Reading mutations in a minibinder against Sm D2

The target is small nuclear ribonucleoprotein Sm D2 from Tubulinosematidae, a member of the Sm family of spliceosomal proteins.

Target sequence: MFLEEYKDKLSYKEIRAYTKKILTEGPFKILHKAKRDQIKILINLKNNHKIYANILAYDKHFNLILINAIEIYKRKNKGKETTHKKLGNIFLRGDNVVLIVLIN

The starting binder has 87 residues: MKKKVVEIKAYSDEFEDMADQMQELLEEAYEKYGMKLPVFITPPQNPEEYEKGGIAIYIAYAADGEVYEIEYDKKEDTYTVYKILKN

A model of the two together, with the target as the first chain:
Amino acid sequence: MFLEEYKDKLSYKEIRAYTKKILTEGPFKILHKAKRDQIKILINLKNNHKIYANILAYDKHFNLILINAIEIYKRKNKGKETTHKKLGNIFLRGDNVVLIVLIN
Amino acid sequence: MKKKVVEIKAYSDEFEDMADQMQELLEEAYEKYGMKLPVFITPPQNPEEYEKGGIAIYIAYAADGEVYEIEYDKKEDTYTVYKILKN
């Protein structure tokens, strides 16, 4: 459960219900499942790189905090060879994301 | 009920190429039909059928909440995306 939106003294129950509803519907249902069940995801970025990771957190703008992240890309022209680069824990802006596939 | 949006020719059945082919499919859907990015794609909905060489079926959620189905047909070498219609 994430409570990142508020520290005000408004009703915690109301804030949690609203946040949970928004963050568990539509495409956020998929992100919620991936976070809750620690499902690995494969992310395609606009720069044609991929990231393989687990989700620690996300927001309504699809910004992600990723853990155990590995960047995957192919080197130029002879780049049939795939390169894996350990990134560890990273913040990823949602506007760089093209698609996310849940792996298993 | 679903309506075909776009279809592309598949060039690989390798797992490493799946995301690239899906991206090509979905970028075409964005360009031609306004499908919103990013897109969130489930694991296959029919893993048993897929393992037997059938059509792999994925559910895809677009950023605007619209729901799509992606099909990979190994025998026809095609990726197809359909919009799920809710009457």
């Amino acid at each position: 459960m994430f409570l990142e939106e508020y520290k005000d003294k408004l009703s915690y129950k109301e804030i949690r219900a609203y946040t949970k509803k928004i963050l568990t519907e539509g495409p956020f249902k998929i992100l919620h499942k991936a976070k809750r069940d620690q499902i690995k995801i494969l992310i395609n970025l606009k720069n044609n790189h991929k990231i393989y990771a687990n989700i620690l957190a996300y927001d309504k703008h699809f910004n992600l905090i990723l853990i155990n992240a590995i960047e995957i890309y192919k080197r130029k022209n002879k780049g049939k060879e795939t390169t894996h680069k350990k990134l560890g824990n990273i913040f990823l802006r949602g506007d760089n994301v093209v698609l996310i596939v849940l792996i298993n | 009920m679903k309506k075909k949006v776009v279809e592309i020719k598949a060039y690989s059945d390798e797992f490493e190429d799946m995301a690239d082919q899906m991206q090509e499919l979905l970028e075409e859907a964005y360009e031609k039909y306004g499908m919103k990015l990013p897109v969130f794609i489930t694991p296959p909905q029919n893993p048993e059928e897929y393992e037997k060489g059938g059509i792999a079926i994925y559910i895809a959620y677009a950023a605007d909440g619209e729901v799509y189905e992606i099909e990979y047909d190994k025998k026809e070498d095609t990726y197809t995306v359909y919009k799920i219609l809710k009457n």

The site includes a target strand running from Val98 to Leu102 and a neighbouring hydrophobic patch around Pro27, Ile30, Leu31 and Phe62. All structures and outcomes here are computed predictions, untested by experiment. Each mutant is made from the current lead, initially the starting binder, and compared with it.

Problem. Binder Ala19, in the first helix, makes a backbone hydrogen bond to target Asn44, while Tyr61, in the third strand, rests on target Pro27 and Ile30. Is A19K with Y61K expected to enhance or reduce affinity?

Solution. It is expected to reduce it. Neither lysine finds a steady contact, and the binder shifts, losing a backbone hydrogen bond to target Leu102. Lysine probably suits the hydrophobic patch poorly, though either mutation could be responsible.

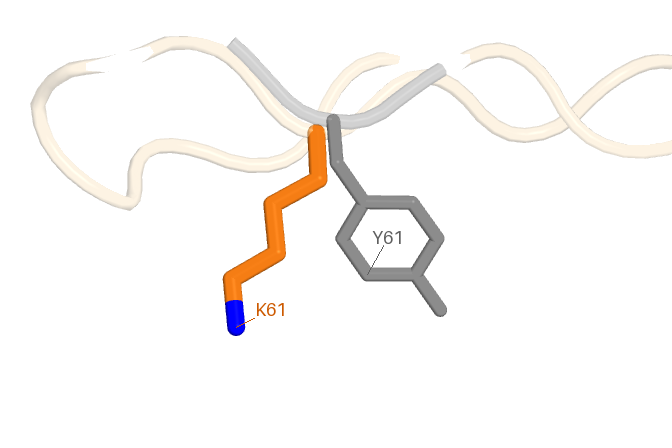
Y61K, with no target residue close enough to draw; close-ups show old side chains in gray, new ones in orange and target residues in blue. In every panel, a dashed line is a polar contact in that particular model; the text follows the consensus of the predictions, so the two can differ.

Problem. Binder Met22, in the first helix, grazes target Leu99 and Val101. In the second strand, Val39 pairs with the backbone of target Val98 and Ile100, and Phe40 contacts target Pro27, Ile30, Leu31, Phe62 and Ile100. Which binds more strongly, the M22L, V39I, F40N mutant or the current lead?

Solution. The current lead, by prediction. The mutant has no reliable placement. Putting polar asparagine into a hydrophobic pocket is the likeliest cause.

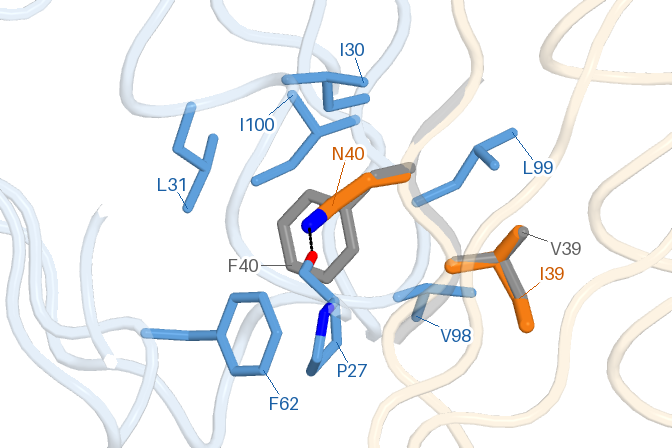
F40N and V39I near target Pro27, Leu31, Phe62 and Ile100.

Problem. Binder Phe15, in the first helix, lies against target Ile103. Should we worry that F15I will wreck binding?

Solution. No, it should enhance predicted binding, and the mutant becomes the current lead. Ile15 keeps that contact, while binder Glu16 reaches target Ile72 and Gln23 reaches target Leu99. The gain may come from this resettling of the helix.

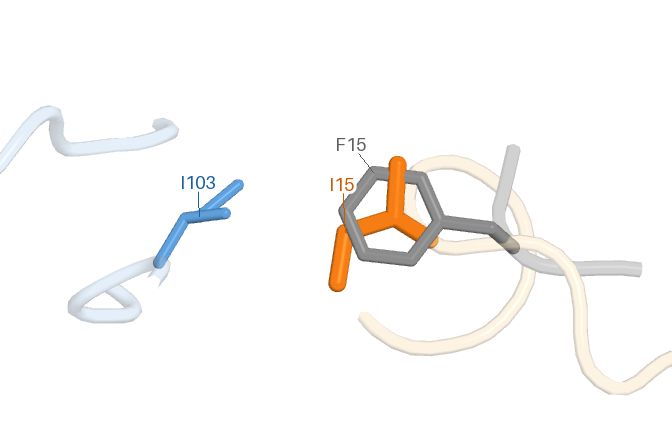
F15I beside target Ile103.

Problem. Binder Gln23, in the first helix, hydrogen-bonds to target Asn44 and touches Val98 and Leu99. Binder Ile41 pairs with the target strand and touches Val101; Tyr61 covers target Gly26, Pro27 and Ile30. Will Q23M, I41V and Y61Q enhance or reduce affinity?

Solution. A large reduction is predicted. The pose shifts, although Val41 keeps the pairing and Gln61 bonds to the target Ile22 backbone. Losing the Asn44 hydrogen bond or the aromatic ring may be the cost.

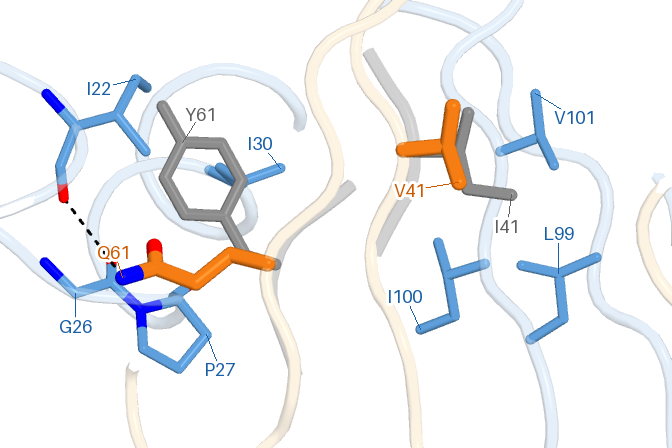
Y61Q and I41V with target Ile22, Pro27, Ile100 and Val101.

Problem. Binder Phe40 fills the hydrophobic pocket, Ile41 pairs with the target strand, and Ala62, in the third strand, grazes target Pro27. How does F40L, I41V, A62Y rank against the current lead?

Solution. They look equivalent in predicted binding, so the lead stays. Leu40 retains target Pro27, Leu31 and Ile100, Val41 keeps the pairing, and Tyr62 still only grazes Pro27. Smaller hydrophobic residues seem tolerable here, making I41V an unlikely cause of the previous loss.

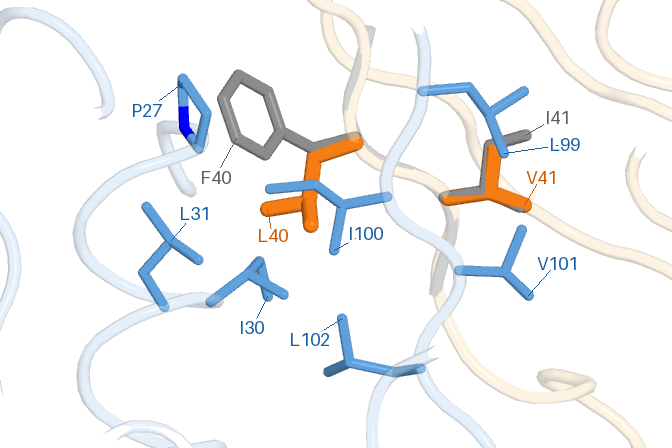
F40L and I41V with target Pro27, Leu31, Ile100 and Val101.

Problem. Binder Pro38, in the loop before the second strand, sits against target Phe62 and Val97. Is P38M cause for worry?

Solution. Yes, binding is predicted to worsen sharply. Methionine keeps Phe62 but loses Val97, and the binder shifts. Proline's rigid ring probably sets up the strand for pairing.

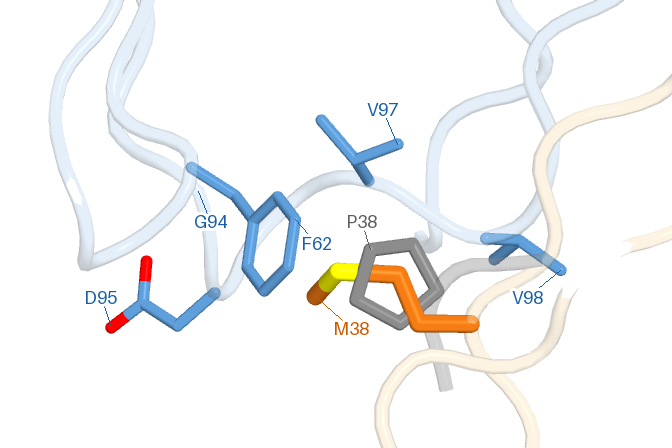
P38M near target Phe62, Val97 and Val98.

Problem. Binder Tyr30, in the first helix, and Glu66, in the fourth strand, have no steady target contacts. Is Y30S with E66D expected to enhance or reduce affinity?

Solution. It is expected to enhance it, and this mutant becomes the current lead. The pose shifts and binder Ala19 regains its bond to target Asn44, but neither new residue engages the target. The contacts leave the gain unexplained.

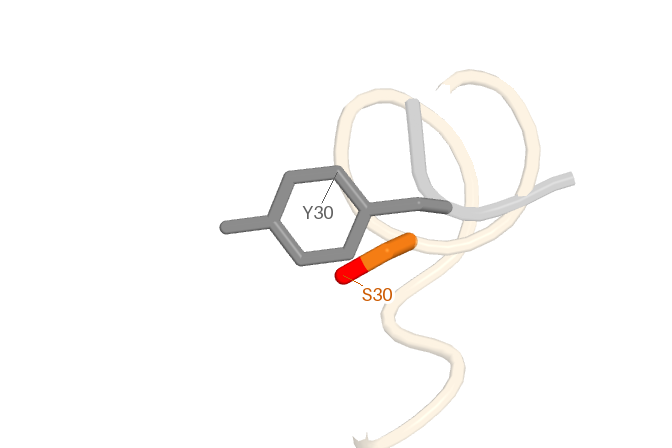
Y30S, with no target residue close enough to draw.

Problem. Binder Pro43, just after the second strand, touches target Leu102 and Asn104; loop residue Lys75 has no steady partner. Which binds more strongly, P43M with K75E or the current lead?

Solution. Neither, by prediction, so the lead stays. In a shifted pose, Met43 touches target Val101 and makes a backbone hydrogen bond with Leu102, while Glu75 stays free. Losses elsewhere, including binder Tyr61 on target Pro27, may offset this.

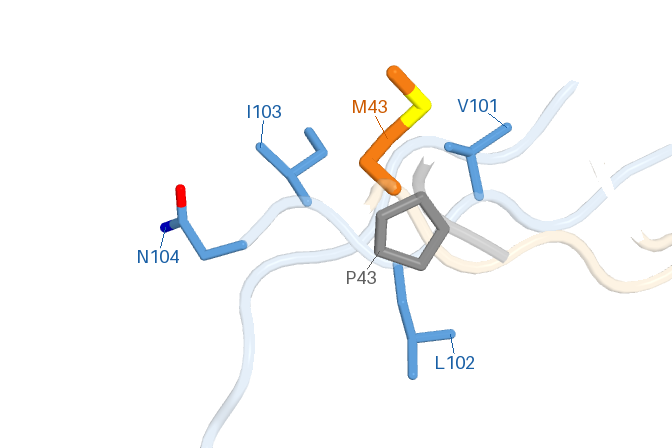
P43M with target Val101, Leu102 and Asn104.

Problem. In the current lead, binder Ile15 has no steady target contact. Might reverting it with I15F wreck binding?

Solution. Yes, predicted binding falls steeply. Phe15 finds no steady partner either, so the contacts do not explain the drop.

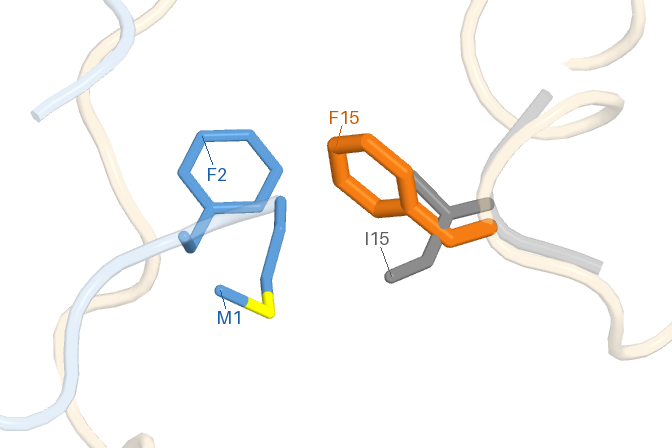
I15F with target Met1 and Phe2.

Problem. Binder Glu16, in the first helix, brushes target Lys50 and Thr82; strand residues Asp66 and Asp77 have no steady contacts. Will E16L, D66E and D77K enhance or reduce affinity?

Solution. A large reduction is expected, even though Leu16 settles against target Leu42 and Ile72. Glu66 and Lys77 stay free. Removing a negative charge near target Lys50 may hurt, but the mutations are not separated.

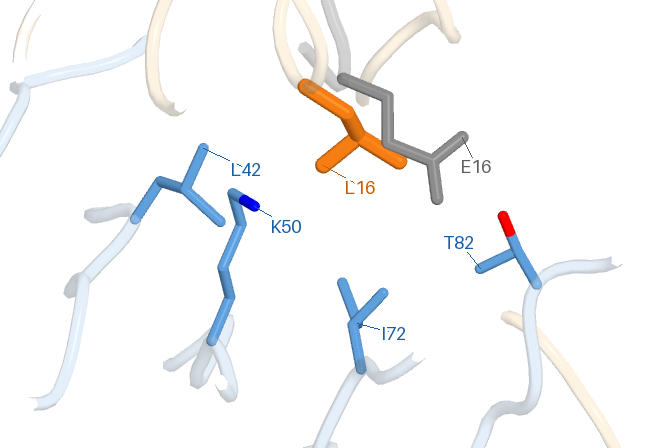
E16L among target Leu42, Lys50, Ile72 and Thr82.

Problem. Binder Ile15 and Tyr33, in the first helix, and Met35, in the following loop, all lack steady contacts. Rank I15F, Y33D, M35I against the current lead.

Solution. The mutant appears stronger in the prediction and becomes the current lead. Phe15 meets target Ile103, and binder Tyr61 bonds to the target Ile22 backbone. Since I15F alone hurt, Y33D, M35I or both seem to change its effect, though neither engages the target.

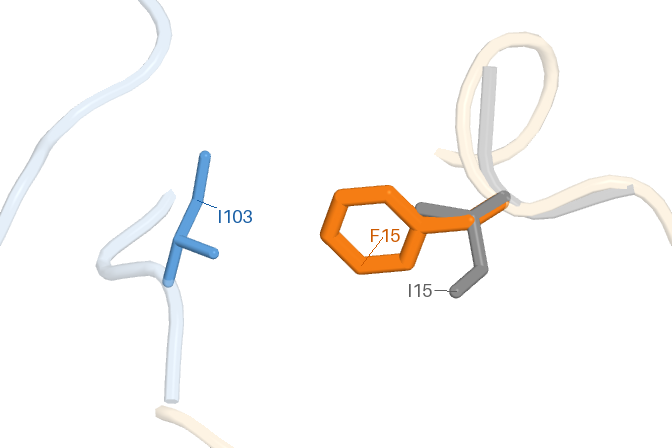
I15F beside target Ile103.

Problem. Binder Asp20, in the first helix, forms a salt bridge with target Lys50, and loop residue Gln45 hydrogen-bonds to target Tyr18. Binder Tyr61 bonds to target Glu25 and the Ile22 backbone while covering Gly26, Pro27 and Ile30. Should D20E, Q45F and Y61F worry us?

Solution. Yes, binding is predicted to worsen greatly, and no dependable pose emerges. Both phenylalanines remove hydrogen-bonding groups, and glutamate lengthens a salt-bridging side chain; any of these could matter.

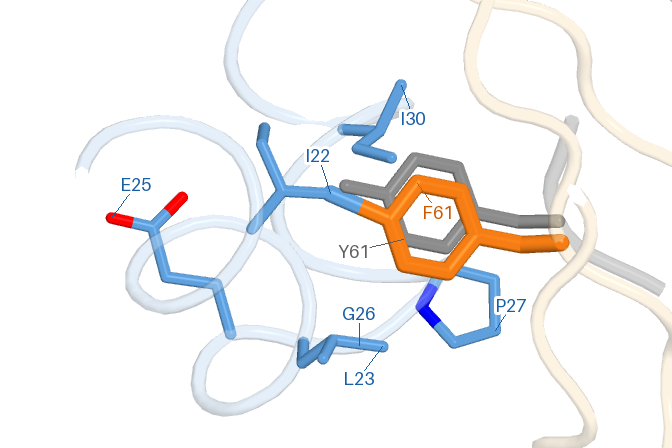
Y61F near target Ile22, Glu25, Pro27 and Ile30.

Problem. Binder Glu16 now just brushes target Lys50. Is E16L alone expected to enhance or reduce affinity?

Solution. It is expected to reduce it greatly. Leucine contacts target Leu42, Lys50 and Ile72, and the pose shifts. The new packing may pull the helix out of place, or the lost charge may matter.

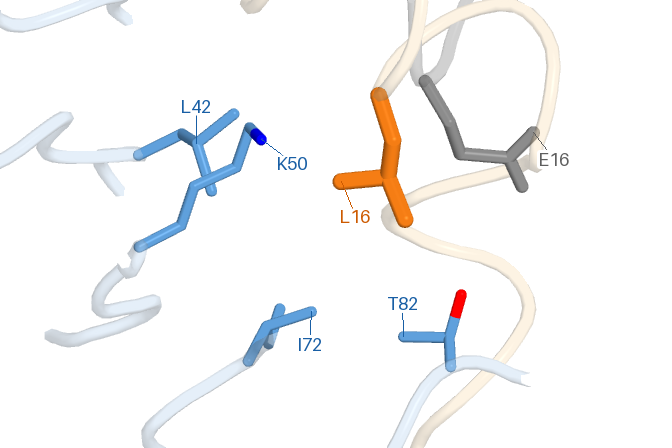
E16L among target Leu42, Lys50, Ile72 and Thr82.

Problem. Binder Glu48, in the second helix, touches the like-charged target Glu5, and Tyr61 holds its two hydrogen bonds. Which binds more strongly, E48D with Y61W or the current lead?

Solution. The current lead, by a wide predicted margin. Asp48 loses contact. Trp61 covers the same patch plus target Leu23 but makes neither hydrogen bond, which probably outweighs the added surface.

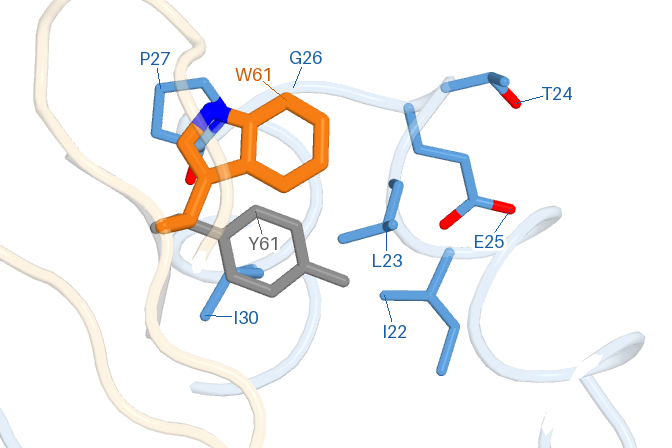
Y61W with target Ile22, Leu23, Glu25 and Pro27.

Problem. Binder Ala19 lies lightly against target Leu42, Asn44, Lys50, Leu99 and Val101. Binder Glu49, in the second helix, is free, and loop residue Ala63 touches target Phe62. Could A19K, E49K and A63R wreck binding?

Solution. Yes, predicted binding is far worse, with no trustworthy pose. Long, positive side chains may crowd both alanine sites, and Lys19 could repel target Lys50.

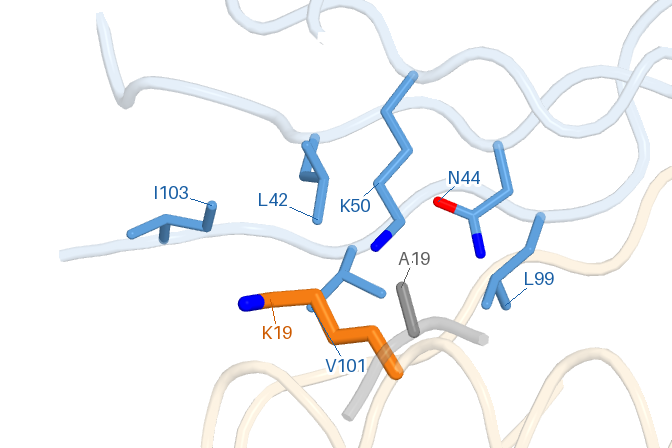
A19K near target Leu42, Asn44, Lys50 and Val101.

Problem. Binder Tyr61 spans target Ile22 to Ile30, bonding to Ile22 and Glu25. Will Y61H enhance or reduce affinity?

Solution. A large reduction is expected. Histidine keeps only Ile30, and binder Ile59 loses target Ile22. This single mutation suggests that tyrosine's reach and hydroxyl are needed together.

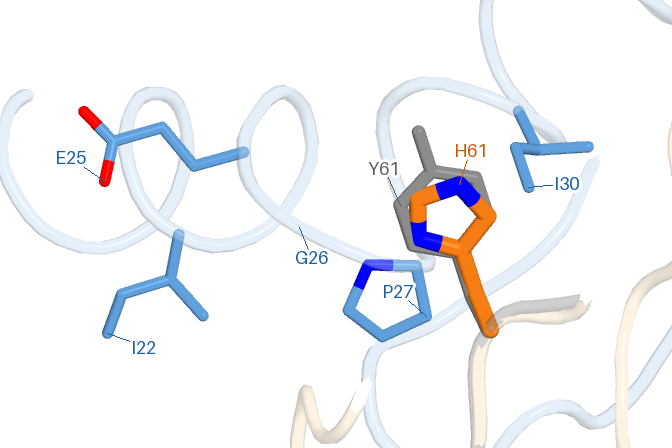
Y61H with target Ile22, Glu25, Pro27 and Ile30.

Problem. Binder Glu69, in the fourth strand, has no steady target contact. How does E69F rank against the current lead?

Solution. The lead is predicted to bind more strongly. Phe69 gains a contact with target Thr19, which does not explain the decline; the ring may suit this partly polar edge poorly.

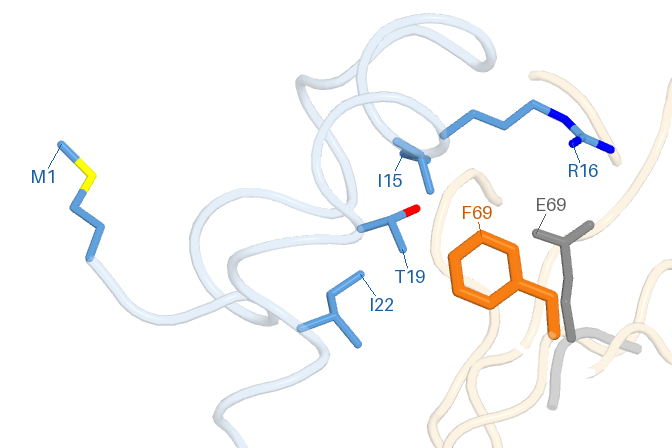
E69F near target Arg16, Thr19 and Ile22.

Problem. Binder Leu26, in the first helix, only grazes target Leu99. Is L26A anything to worry about?

Solution. Yes, binding is predicted to worsen sharply. Alanine loses that slight contact, and binder Ile41 now touches Leu99. Leucine may matter mainly by supporting the binder's own core.

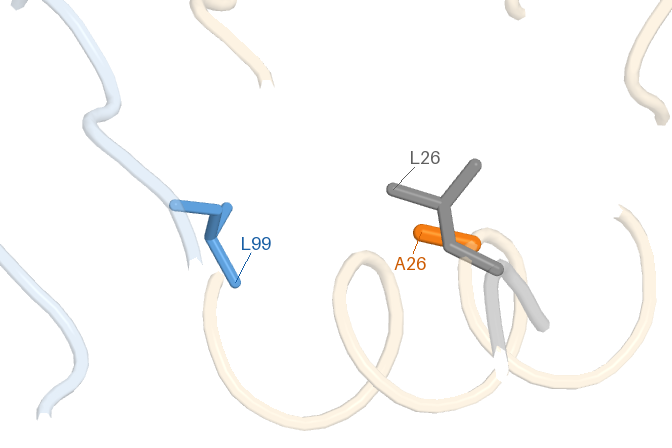
L26A beside target Leu99.

Problem. Binder Val39 pairs with target Val98 and Ile100, and Pro43 touches target Leu102 and Asn104. Is V39I with P43E expected to enhance or reduce affinity?

Solution. It is expected to reduce it. Ile39 keeps the pairing and adds target Leu99. Glu43 forms a salt bridge with target Lys33 and a hydrogen bond to Asn104, but leaves Leu102. Exposed polar contacts may not repay that lost packing, though V39I could contribute.

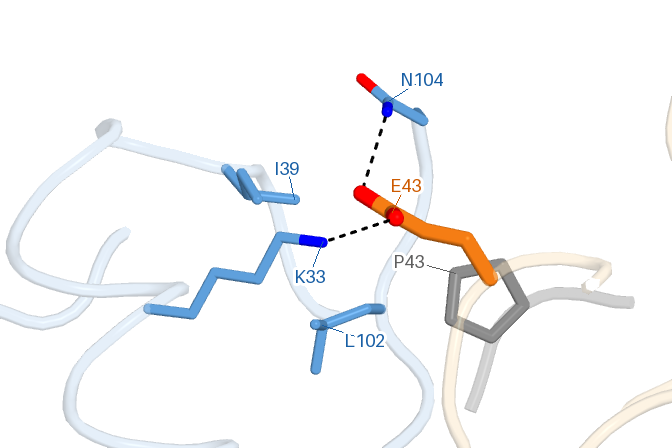
P43E with target Lys33, Leu102 and Asn104.

The best design overall is the lead established by I15F, Y33D and M35I: MKKKVVEIKAYSDEFEDMADQMQELLEEASEKDGIKLPVFITPPQNPEEYEKGGIAIYIAYAADGDVYEIEYDKKEDTYTVYKILKN

It is predicted to bind far better than the start, with a confidently modelled interface. Position 15 is phenylalanine again, leaving Y30S, Y33D, M35I and E66D as the net changes. None makes a steady target contact, so their effect is presumably indirect.

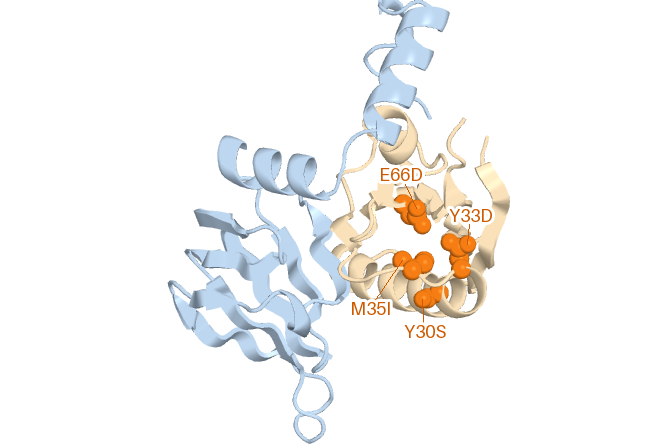
The final complex, with the target pale blue, the binder pale orange and side chains that differ from the start as orange spheres.

The predictions favor a binder strand whose positions 39 and 41 pair with the backbone of target Val98, Ile100 and Leu102. They favor proline at binder position 38, and a hydrophobic residue at 40, phenylalanine or possibly leucine, facing target Pro27, Leu31 and Ile100. Tyrosine is preferred at 61, where it combines packing with hydrogen bonds to target Ile22 and Glu25.

Along the binder's first helix, the favored set is Glu16 and Asp20 near target Lys50, a small Ala19, Gln23 bonding to target Asn44, and Leu26. The best hydrophobic residue at 15 depends on the rest of the sequence. The predictions argue against long charged residues at the binder's alanine sites 19 and 63 and a polar residue at 40, though these appear only in combinations, and against adding hydrophobic bulk at 16 or 69 merely to gain contacts.